# A helical minibinder on the surface of Rpo11

The binder covered an elongated surface on Rpo11, a subunit of DNA-directed RNA polymerase from Methanosarcinales. This surface began at the target's N-terminal strands, passed a shorter helix and followed a long helix toward the C-terminus. The binder, 77 residues long, laid two helices along it.

Target sequence: MEVRILSKTDTDLKLRIGGETHSLLNLLKNELLTNECVDVATYDIKHVTIGDPILFVRTADNHDPIEAVIEALENINNLCEEFKEAFNNSARDEIRTRGLL

Starting binder: SDDDDDDKIESLLYGFSYLLGIRHLVIKILKVLVEYNGDDDDDGDDIEKLMKKVKKNFKKDAKEFEKIKEELEEIDN

Backbone model:
């Protein structure tokens, strides 16, 4: 259910992210991997009923993995805004069409 | 045509719900990062600003989602 930092070094970060699905964690992983300063981004779910997913991030020297995660989250939020505008436009068009028919 | 139209609306609602889930995950992670950086340094302020922005976006999305659902229900009446 909760997010918790399991460990942090200058280049490594482990987060436990409870209550989340493969699809959402995969989105975060893929966004982290777009950052040239991120060397490793992986998540591991041993069993959906036994343990919470663990995200591991390793950055290049002189780059903080927490800052890499913050940047990824900001990018995801911006992508959500673009995605939302497309959904709103499609939903409004569908509502207008059904209302006129 | 009714089956195709219902599939499109259902897909739009799924996409919107997925969007809300993404923003919620972002908020959950940012909250932990704010607590980790709990001192009054510059990094803490940037994380707090981002978290406030994401929370604002989430509230706006939730309101718009409810409006879309209401409008669809009025059409079906």
């Amino acid at each position: 259910m909760e997010v918790r930092i399991l460990s942090k070094t200058d280049t490594d970060l482990k987060l436990r992210i409870g209550g989340e699905t493969h699809s959402l964690l995969n989105l975060l992983k893929n966004e982290l991997l777009t950052n040239e300063c991120v060397d490793v981004a992986t998540y591991d779910i041993k069993h959906v009923t036994i343990g919470d997913p663990i995200l591991f991030v390793r950055t290049a020297d002189n780059h903080d993995p927490i800052e890499a995660v913050i940047e990824a989250l900001e990018n995801i939020n911006n992508l959500c805004e673009e995605f939302k505008e497309a959904f709103n436009n499609s939903a409004r068009d569908e509502i207008r069409t059904r209302g006129l028919l | 045509s009714d089956d195709d139209d219902d599939d499109k609306i259902e897909s739009l609602l799924y996409g919107f719900s997925y969007l809300l889930g993404i923003r919620h995950l972002v908020i959950k992670i940012l909250k932990v990062l704010v607590e980790y950086n709990g001192d009054d340094d510059d990094d803490g302020d940037d994380i707090e600003k981002l978290m406030k922005k994401v929370k604002k976006n989430f509230k706006k999305d939730a309101k718009e989602f409810e409006k879309i659902k209401e409008e669809l229900e009025e059409i079906d009446n």

All structures and effects on binding were computed, so they are plausible estimates rather than measurements. Each variant made several replacements in the current lead, the best binder up to that point, which at first was the starting design.

## Along the target's long helix

Phe16→Tyr, Val26→Ser and Ile68→Tyr together scored about level with the starting design. Binder position 16 moved from target Lys84 to Phe87 and hydrogen-bonded to Asn88, while Tyr68 reached target Ile95 as well as Ala91. The small, polar Ser26, however, nearly lost touch with target Leu73. Gains and losses may have cancelled, and nothing was kept.

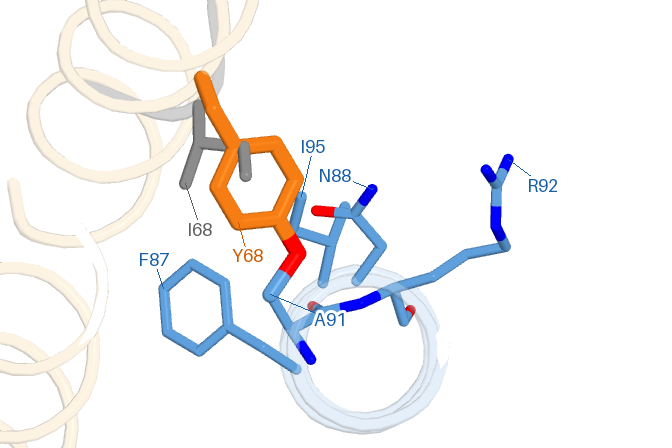
Ile68→Tyr beside target Asn88, Ala91, Arg92 and Ile95, with the old side chain gray, the new one orange and target residues blue. In every panel, a dashed line is a polar contact in that particular model; the description keeps to bonds found in a majority of the models.

Leu12→Phe, Tyr36→Asn and Asp43→His left predicted binding about the same and were not adopted. Binder position 12 exchanged target Ser90 for Phe87, and His43 removed a negative charge beside target Glu67. Possibly offsetting this, Asn36 kept target Ile5 but gave up the tyrosine's contacts with Lys8 and Ile66.

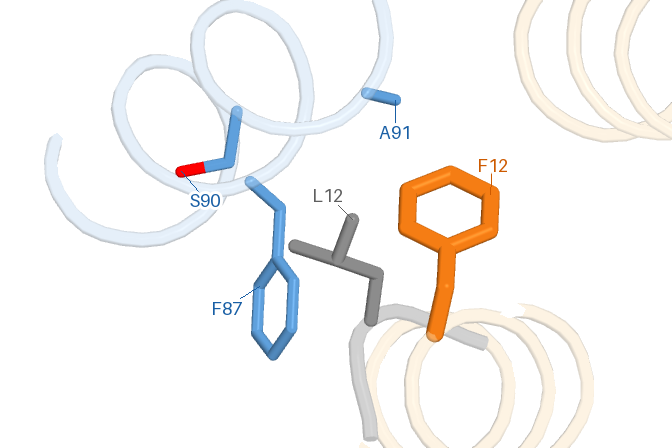
Leu12→Phe with target Phe87, Ser90 and Ala91.

Asp5→Gln, Leu12→Met, Arg23→Lys and Val26→Ala made a poorer predicted binder. The binder's Arg23 had hydrogen-bonded to target Asn77, rested on Cys80 and paired with Glu81. Lysine preserved only the salt bridge and sat near the target's positive Lys84, while Ala26 scarcely reached target Leu73. Arginine's broad guanidinium group can serve several partners at once, which may explain part of the loss.

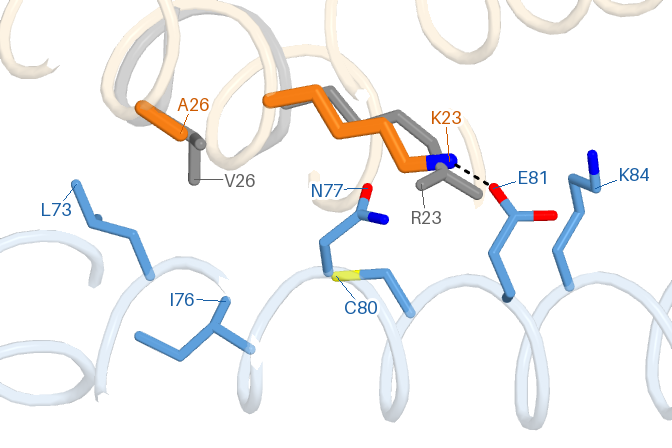
Arg23→Lys and Val26→Ala facing target Leu73, Asn77, Cys80, Glu81 and Lys84.

## The two ends of the interface

The variant with Leu19→Phe, Lys28→Arg, Ile68→Leu and Ile75→Asn scored alongside the current lead without displacing it. Binder Arg28 retained the salt bridge to target Glu20 and added contacts with Val3 and the Met1 backbone, while Phe19 met target Cys80, Phe83 and Phe87. At the other end, Asn75 lost the packing against target Ile95 and Arg98, perhaps cancelling those gains.

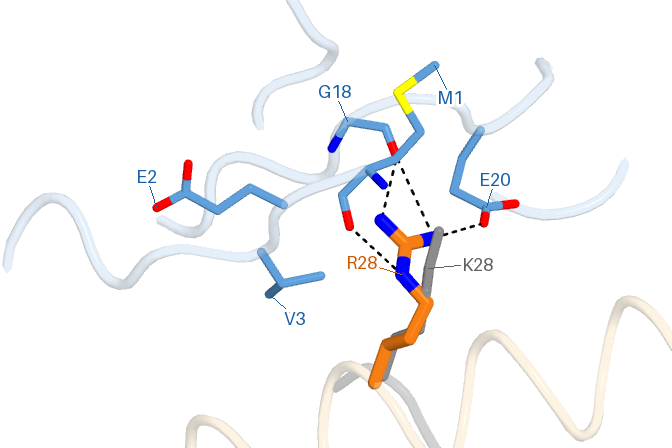
Lys28→Arg among target Met1, Val3, Gly18 and Glu20.

Asp5→His, Tyr18→Thr and Lys53→Gln were expected neither to help nor to hurt as a set, and the lead stood. Binder Asp5 had been close to the target's similarly charged Glu94, whereas histidine hydrogen-bonded to it and lay against Arg98. Any benefit may have been spent at binder position 18, where threonine lost the tyrosine's contact with target Leu24.

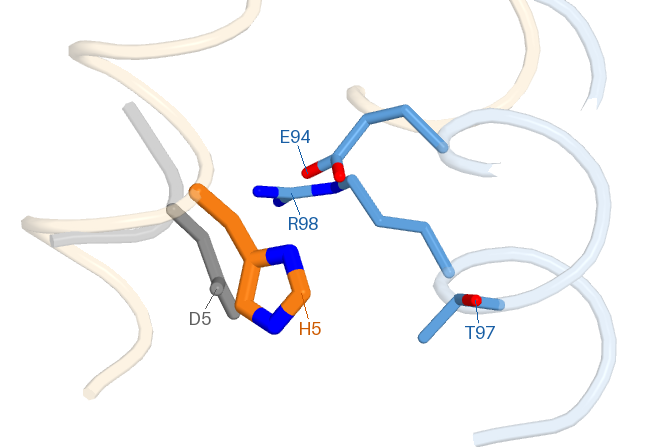
Asp5→His near target Glu94, Thr97 and Arg98.

With Leu12→Ser, Lys28→Leu and Tyr36→Leu, predicted binding again hardly moved, so the lead was unchanged. Binder Ser12 made only faint contact, and Leu36 held target Ile5 and Ile66 but not Lys8. Leu28 traded the salt bridge to target Glu20 for nonpolar contact with Met1 and Val3, suggesting that this charge pair was dispensable.

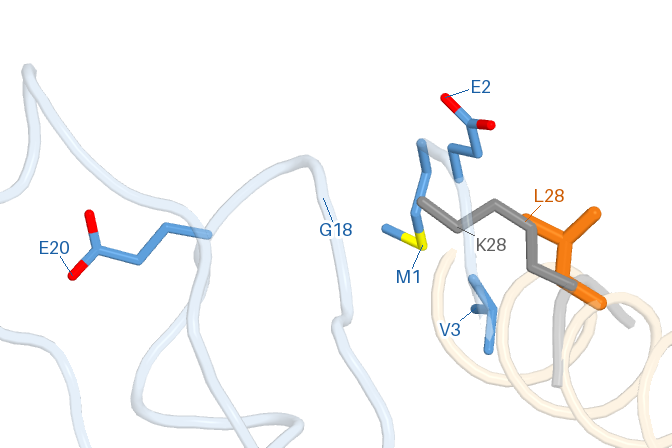
Lys28→Leu beside target Met1, Val3 and Glu20.

Ile9→Leu, Leu33→Arg, Tyr36→Leu and Lys60→Leu scored far below the current lead. The binder could not be placed reliably, so its new contacts were unknown. Its Leu33 had rested against target Ile66 and Ile70, and putting a charge into that hydrophobic patch was a plausible cause, especially as Leu36 had just been tolerated.

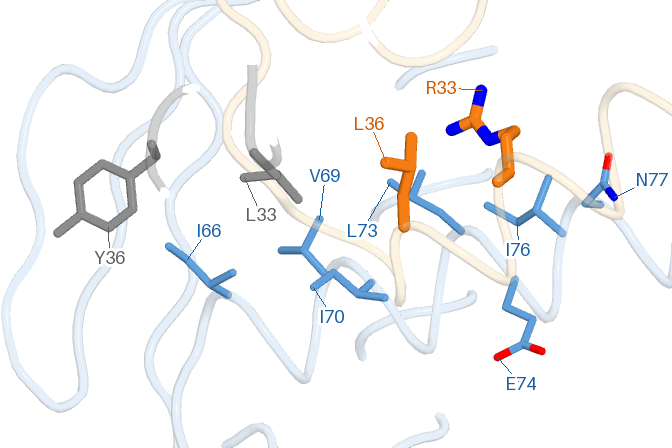
Leu33→Arg and Tyr36→Leu overlaid on the earlier design's pose, near target Ile66, Val69, Ile70 and Leu73.

Arg23→Tyr, Val26→Tyr, Asn37→Ile and Glu64→Gln were predicted to weaken binding greatly. No dependable arrangement of the complex emerged. The replacements removed the binder charges that had paired with target Glu81 and Lys84, and put a large ring where valine had fitted against target Leu73. Lost pairing, crowding or both could have been responsible.

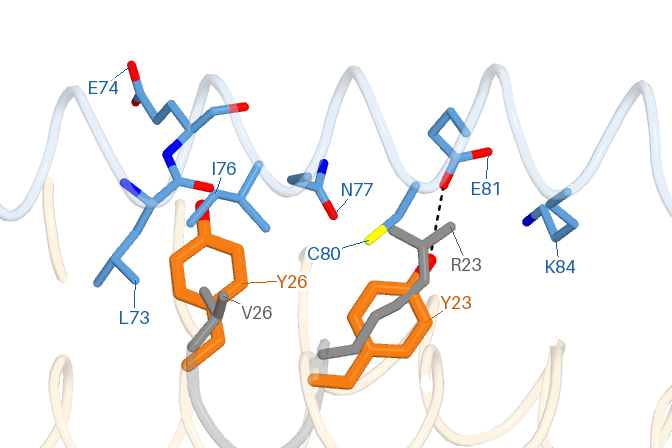
Arg23→Tyr and Val26→Tyr with target Leu73, Asn77, Cys80 and Glu81.

## The C-terminal end and the central stripe

Asp5→Ser, Val32→Ala, Ile68→Tyr and Asp76→Met gave a better predicted binder, and all were carried forward as the current lead. Binder Ser5 replaced a likely repulsion from target Glu94 with hydrogen bonds to Glu94 and Arg98. Where Ile68 had touched only target Ala91, Tyr68 spread across Asn88, Ala91, Arg92 and Ile95 and hydrogen-bonded to Arg92. Ala32 kept target Val3 but lost Ile5, and Met76 made little contact. Ser5 and Tyr68 seemed the likeliest contributors, although the same tyrosine had brought no net gain in different company.

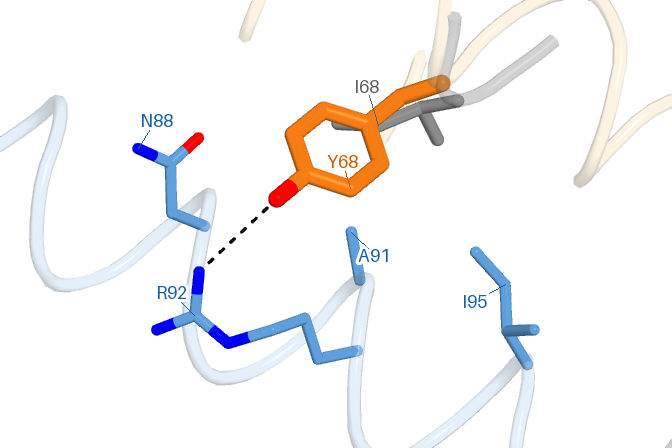
Ile68→Tyr against target Asn88, Ala91, Arg92 and Ile95.

Arg23→His, Lys28→Ala, Val54→Ile and Ile75→Leu scored below this new lead. Binder Ile54 and Leu75 preserved their predecessors' contacts. His23, by contrast, only grazed target Asn77 and Cys80 and did not pair with Glu81, again pointing to a need for arginine's reach. Salt bridges from binder positions 28 and 64 also disappeared, so the cause was not isolated.

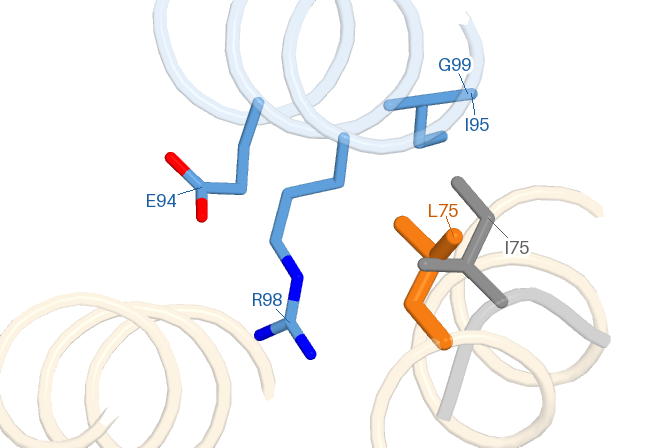
Ile75→Leu near target Glu94, Ile95 and Arg98.

The combination of Leu19→Asp, Asp43→Asn and Asp61→Trp was expected to hurt severely, and it left the binder's position uncertain. Binder Leu19 had lain against target Cys80 and Lys84, where a carboxylate would probably be costly to remove from water. Trp61 also eliminated an acidic partner of target Lys84.

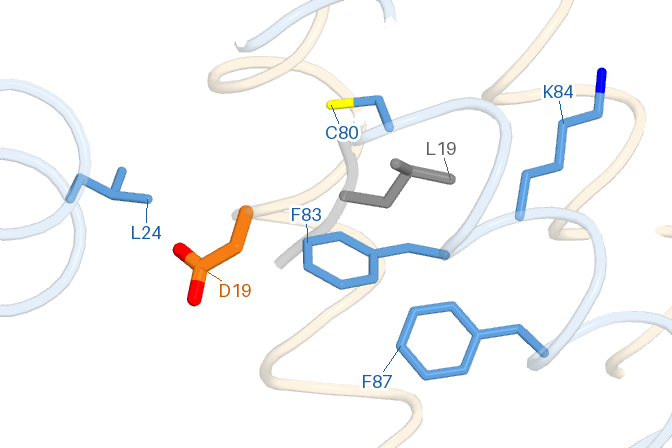
Leu19→Asp superimposed on the earlier design's pose, among target Leu24, Cys80, Phe83, Lys84 and Phe87.

Tyr18→Phe, Ile29→Lys and Leu50→Val produced a far poorer predicted binder, with no trustworthy placement on the target. Binder Ile29 had sat against target Val3 and Leu73, where the strands met the long helix. A charged lysine among those nonpolar groups was the main suspect, since the accompanying replacements were chemically milder.

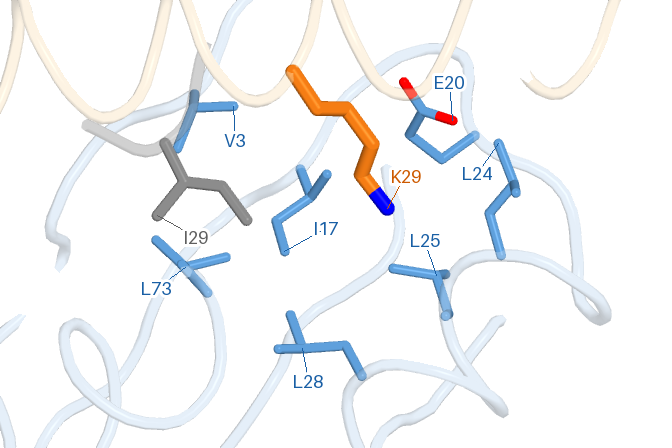
Ile29→Lys set onto the earlier design's pose, with target Val3, Ile17, Leu24 and Leu73.

## The strand edge and its neighbouring helices

Phe16→Tyr, Tyr36→Glu and Leu50→Glu were predicted to weaken binding. In the current lead, binder Phe16 lay on target Phe87 and Ala91, and tyrosine exchanged the Ala91 contact for hydrogen bonding to Asn88. Glu36 lost target Lys8 and Ile66, while Glu50 reached target Asn77 but brought its charge next to Glu74. The new hydrogen bonds apparently did not repay the repulsion and lost packing.

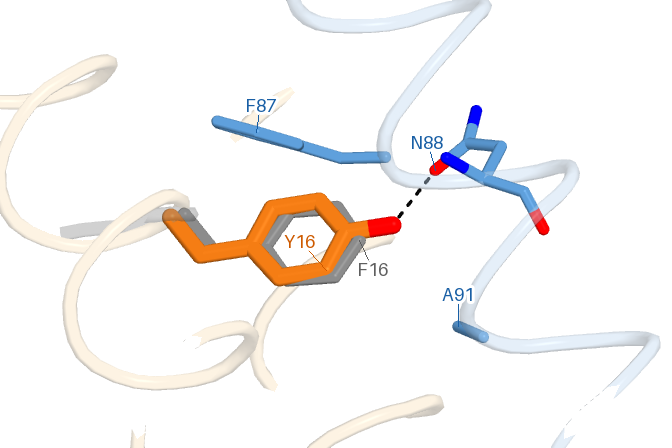
Phe16→Tyr beside target Phe87, Asn88 and Ala91.

A variant carrying Ile9→Leu, Val26→Ile, Tyr36→His and Lys53→Glu also scored below the current lead. Binder Ile26 extended from target Leu73 to Ile76 and Asn77, and Glu53 hydrogen-bonded to that asparagine. However, Leu9 came away from target Glu94 and Arg98, and His36 lost target Ile66. Losses at the ends may have outweighed gains in the middle.

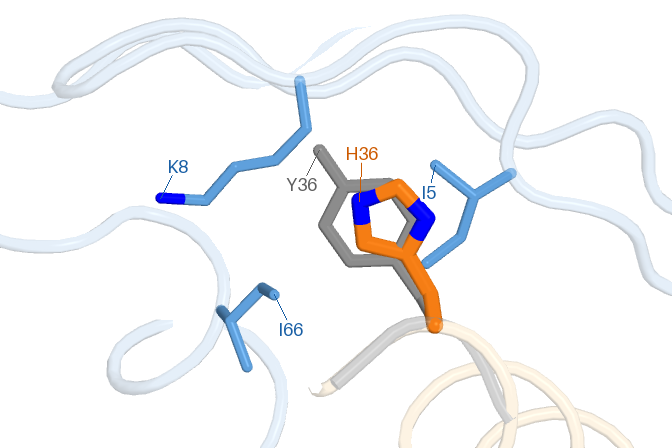
Tyr36→His with target Ile5, Lys8 and Ile66.

Lys28→Val, Leu33→Phe and Gly44→Arg were predicted to strengthen binding, and this variant became the current lead. Binder Leu33 had by then been touching only target Ile66. Phenylalanine settled into a hydrophobic pocket formed by target Ile5, Leu13, Leu15, Ile66, Val69 and Ile70, spanning strands and helix. Val28 gave up the salt bridge to target Glu20 and lay along Met1, Glu2 and Val3, while Arg44 had no lasting contact. Filling the pocket was the most persuasive explanation, though it was not tested alone.

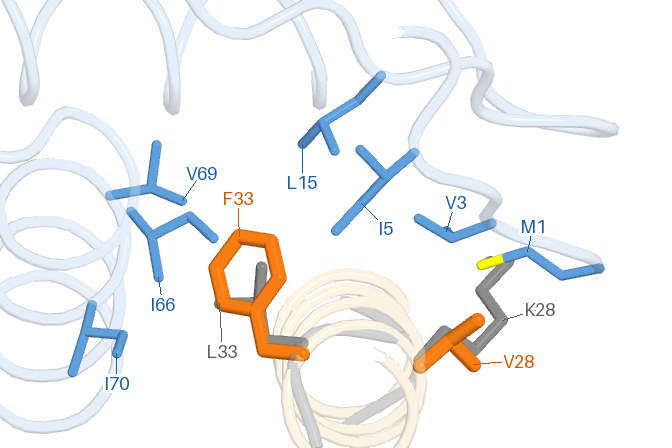
Leu33→Phe and Lys28→Val with target Met1, Val3, Ile5, Leu15, Ile66, Val69 and Ile70.

Asp2→Asn, Tyr18→Phe and Asp61→Thr were expected to hurt. Binder position 2 stayed peripheral, and Phe18 still met target Leu24. Thr61 touched target Lys84 but could not form aspartate's salt bridge, and binder Phe16 slipped away from target Asn88 and Ala91. Either loss could have contributed.

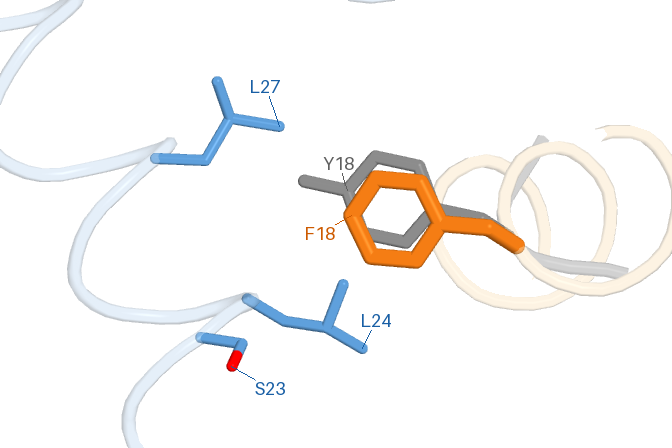
Tyr18→Phe near target Ser23, Leu24 and Leu27.

Phe16→Glu, His24→Asn, Tyr36→Leu and Asp61→Glu scored far below the current lead. The binder's Phe16 ring had covered target Phe87, Asn88 and Ala91, a surface that glutamate hardly reached. Leu36 retained only target Ile5, and Glu61 lost the salt bridge to target Lys84 despite keeping its charge. Removing the ring at position 16 probably compounded those other losses.

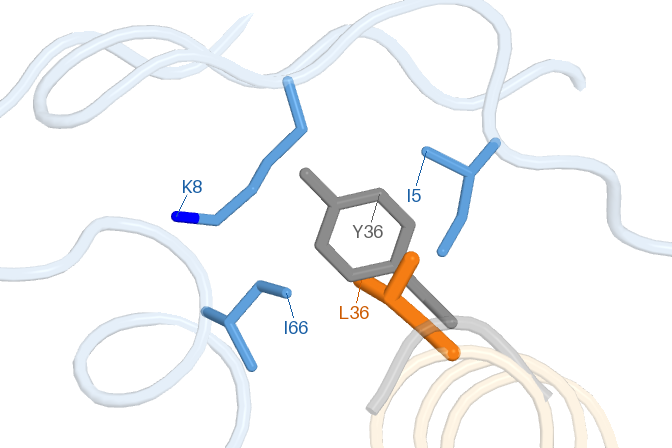
Tyr36→Leu facing target Ile5, Lys8 and Ile66.

Leu19→Ala, Leu30→Ile, Phe33→Trp and Glu71→Lys yielded a much poorer predicted binder. Of the target pocket, binder Trp33 contacted only Ile66, suggesting that the larger ring did not fit. Ala19 met target Phe83 in place of Cys80 and Lys84, while Ile30 and Lys71 drew back from target Leu73 and Ile95, respectively. With packing thinned so widely, no single replacement could be blamed.

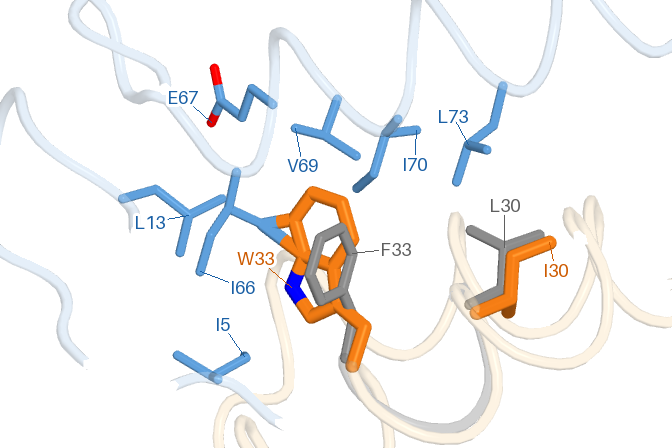
Phe33→Trp and Leu30→Ile with target Ile5, Leu13, Ile66, Val69, Ile70 and Leu73.

## The whole interface

The best design overall scored above the start and had a confidently predicted interface. It carried Asp5→Ser, Val32→Ala, Ile68→Tyr and Asp76→Met, followed by Lys28→Val, Leu33→Phe and Gly44→Arg.

Final binder: SDDDSDDKIESLLYGFSYLLGIRHLVIVILKAFVEYNGDDDDDRDDIEKLMKKVKKNFKKDAKEFEKYKEELEEIMN

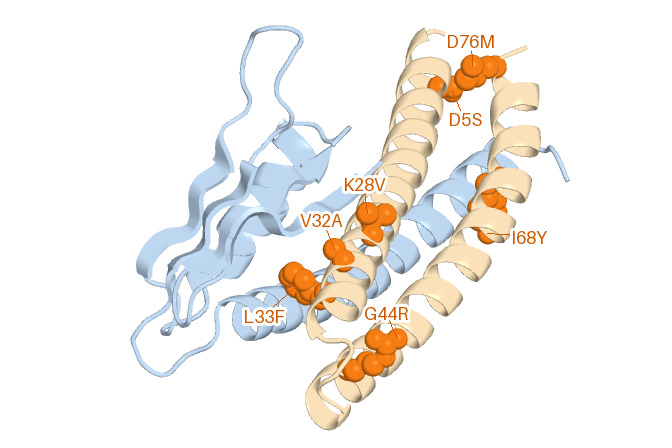
The final complex, with the target pale blue, the binder pale orange and side chains that differ from the start as orange spheres.

The predictions favored a hydrophobic stripe on the binder's first helix, with each side chain sized to its site. Phe16 lay on target Phe87, Leu19 and Ile22 on target Cys80, and Val26, Ile29 and Leu30 around target Leu73. Phenylalanine suited the pocket facing binder position 33, with Tyr36 covering its edge, while position 28 did not need a charge. Toward the target's C-terminus, the favored binder had a neutral polar residue at position 5 and a broad tyrosine at 68.

The predictions also favored well-placed polar partners beside the stripe: binder Arg23 for target Asn77 and Glu81, and binder Asp61 and Glu64 for target Lys84. Because replacements came in groups, each preference remained an inference. On that evidence, the things to avoid were charges at binder positions 16, 19, 29 and 33, oversized rings at 26 and 33, an acid facing target Glu74, and replacement of binder Arg23 or Asp61, even by a residue of the same charge.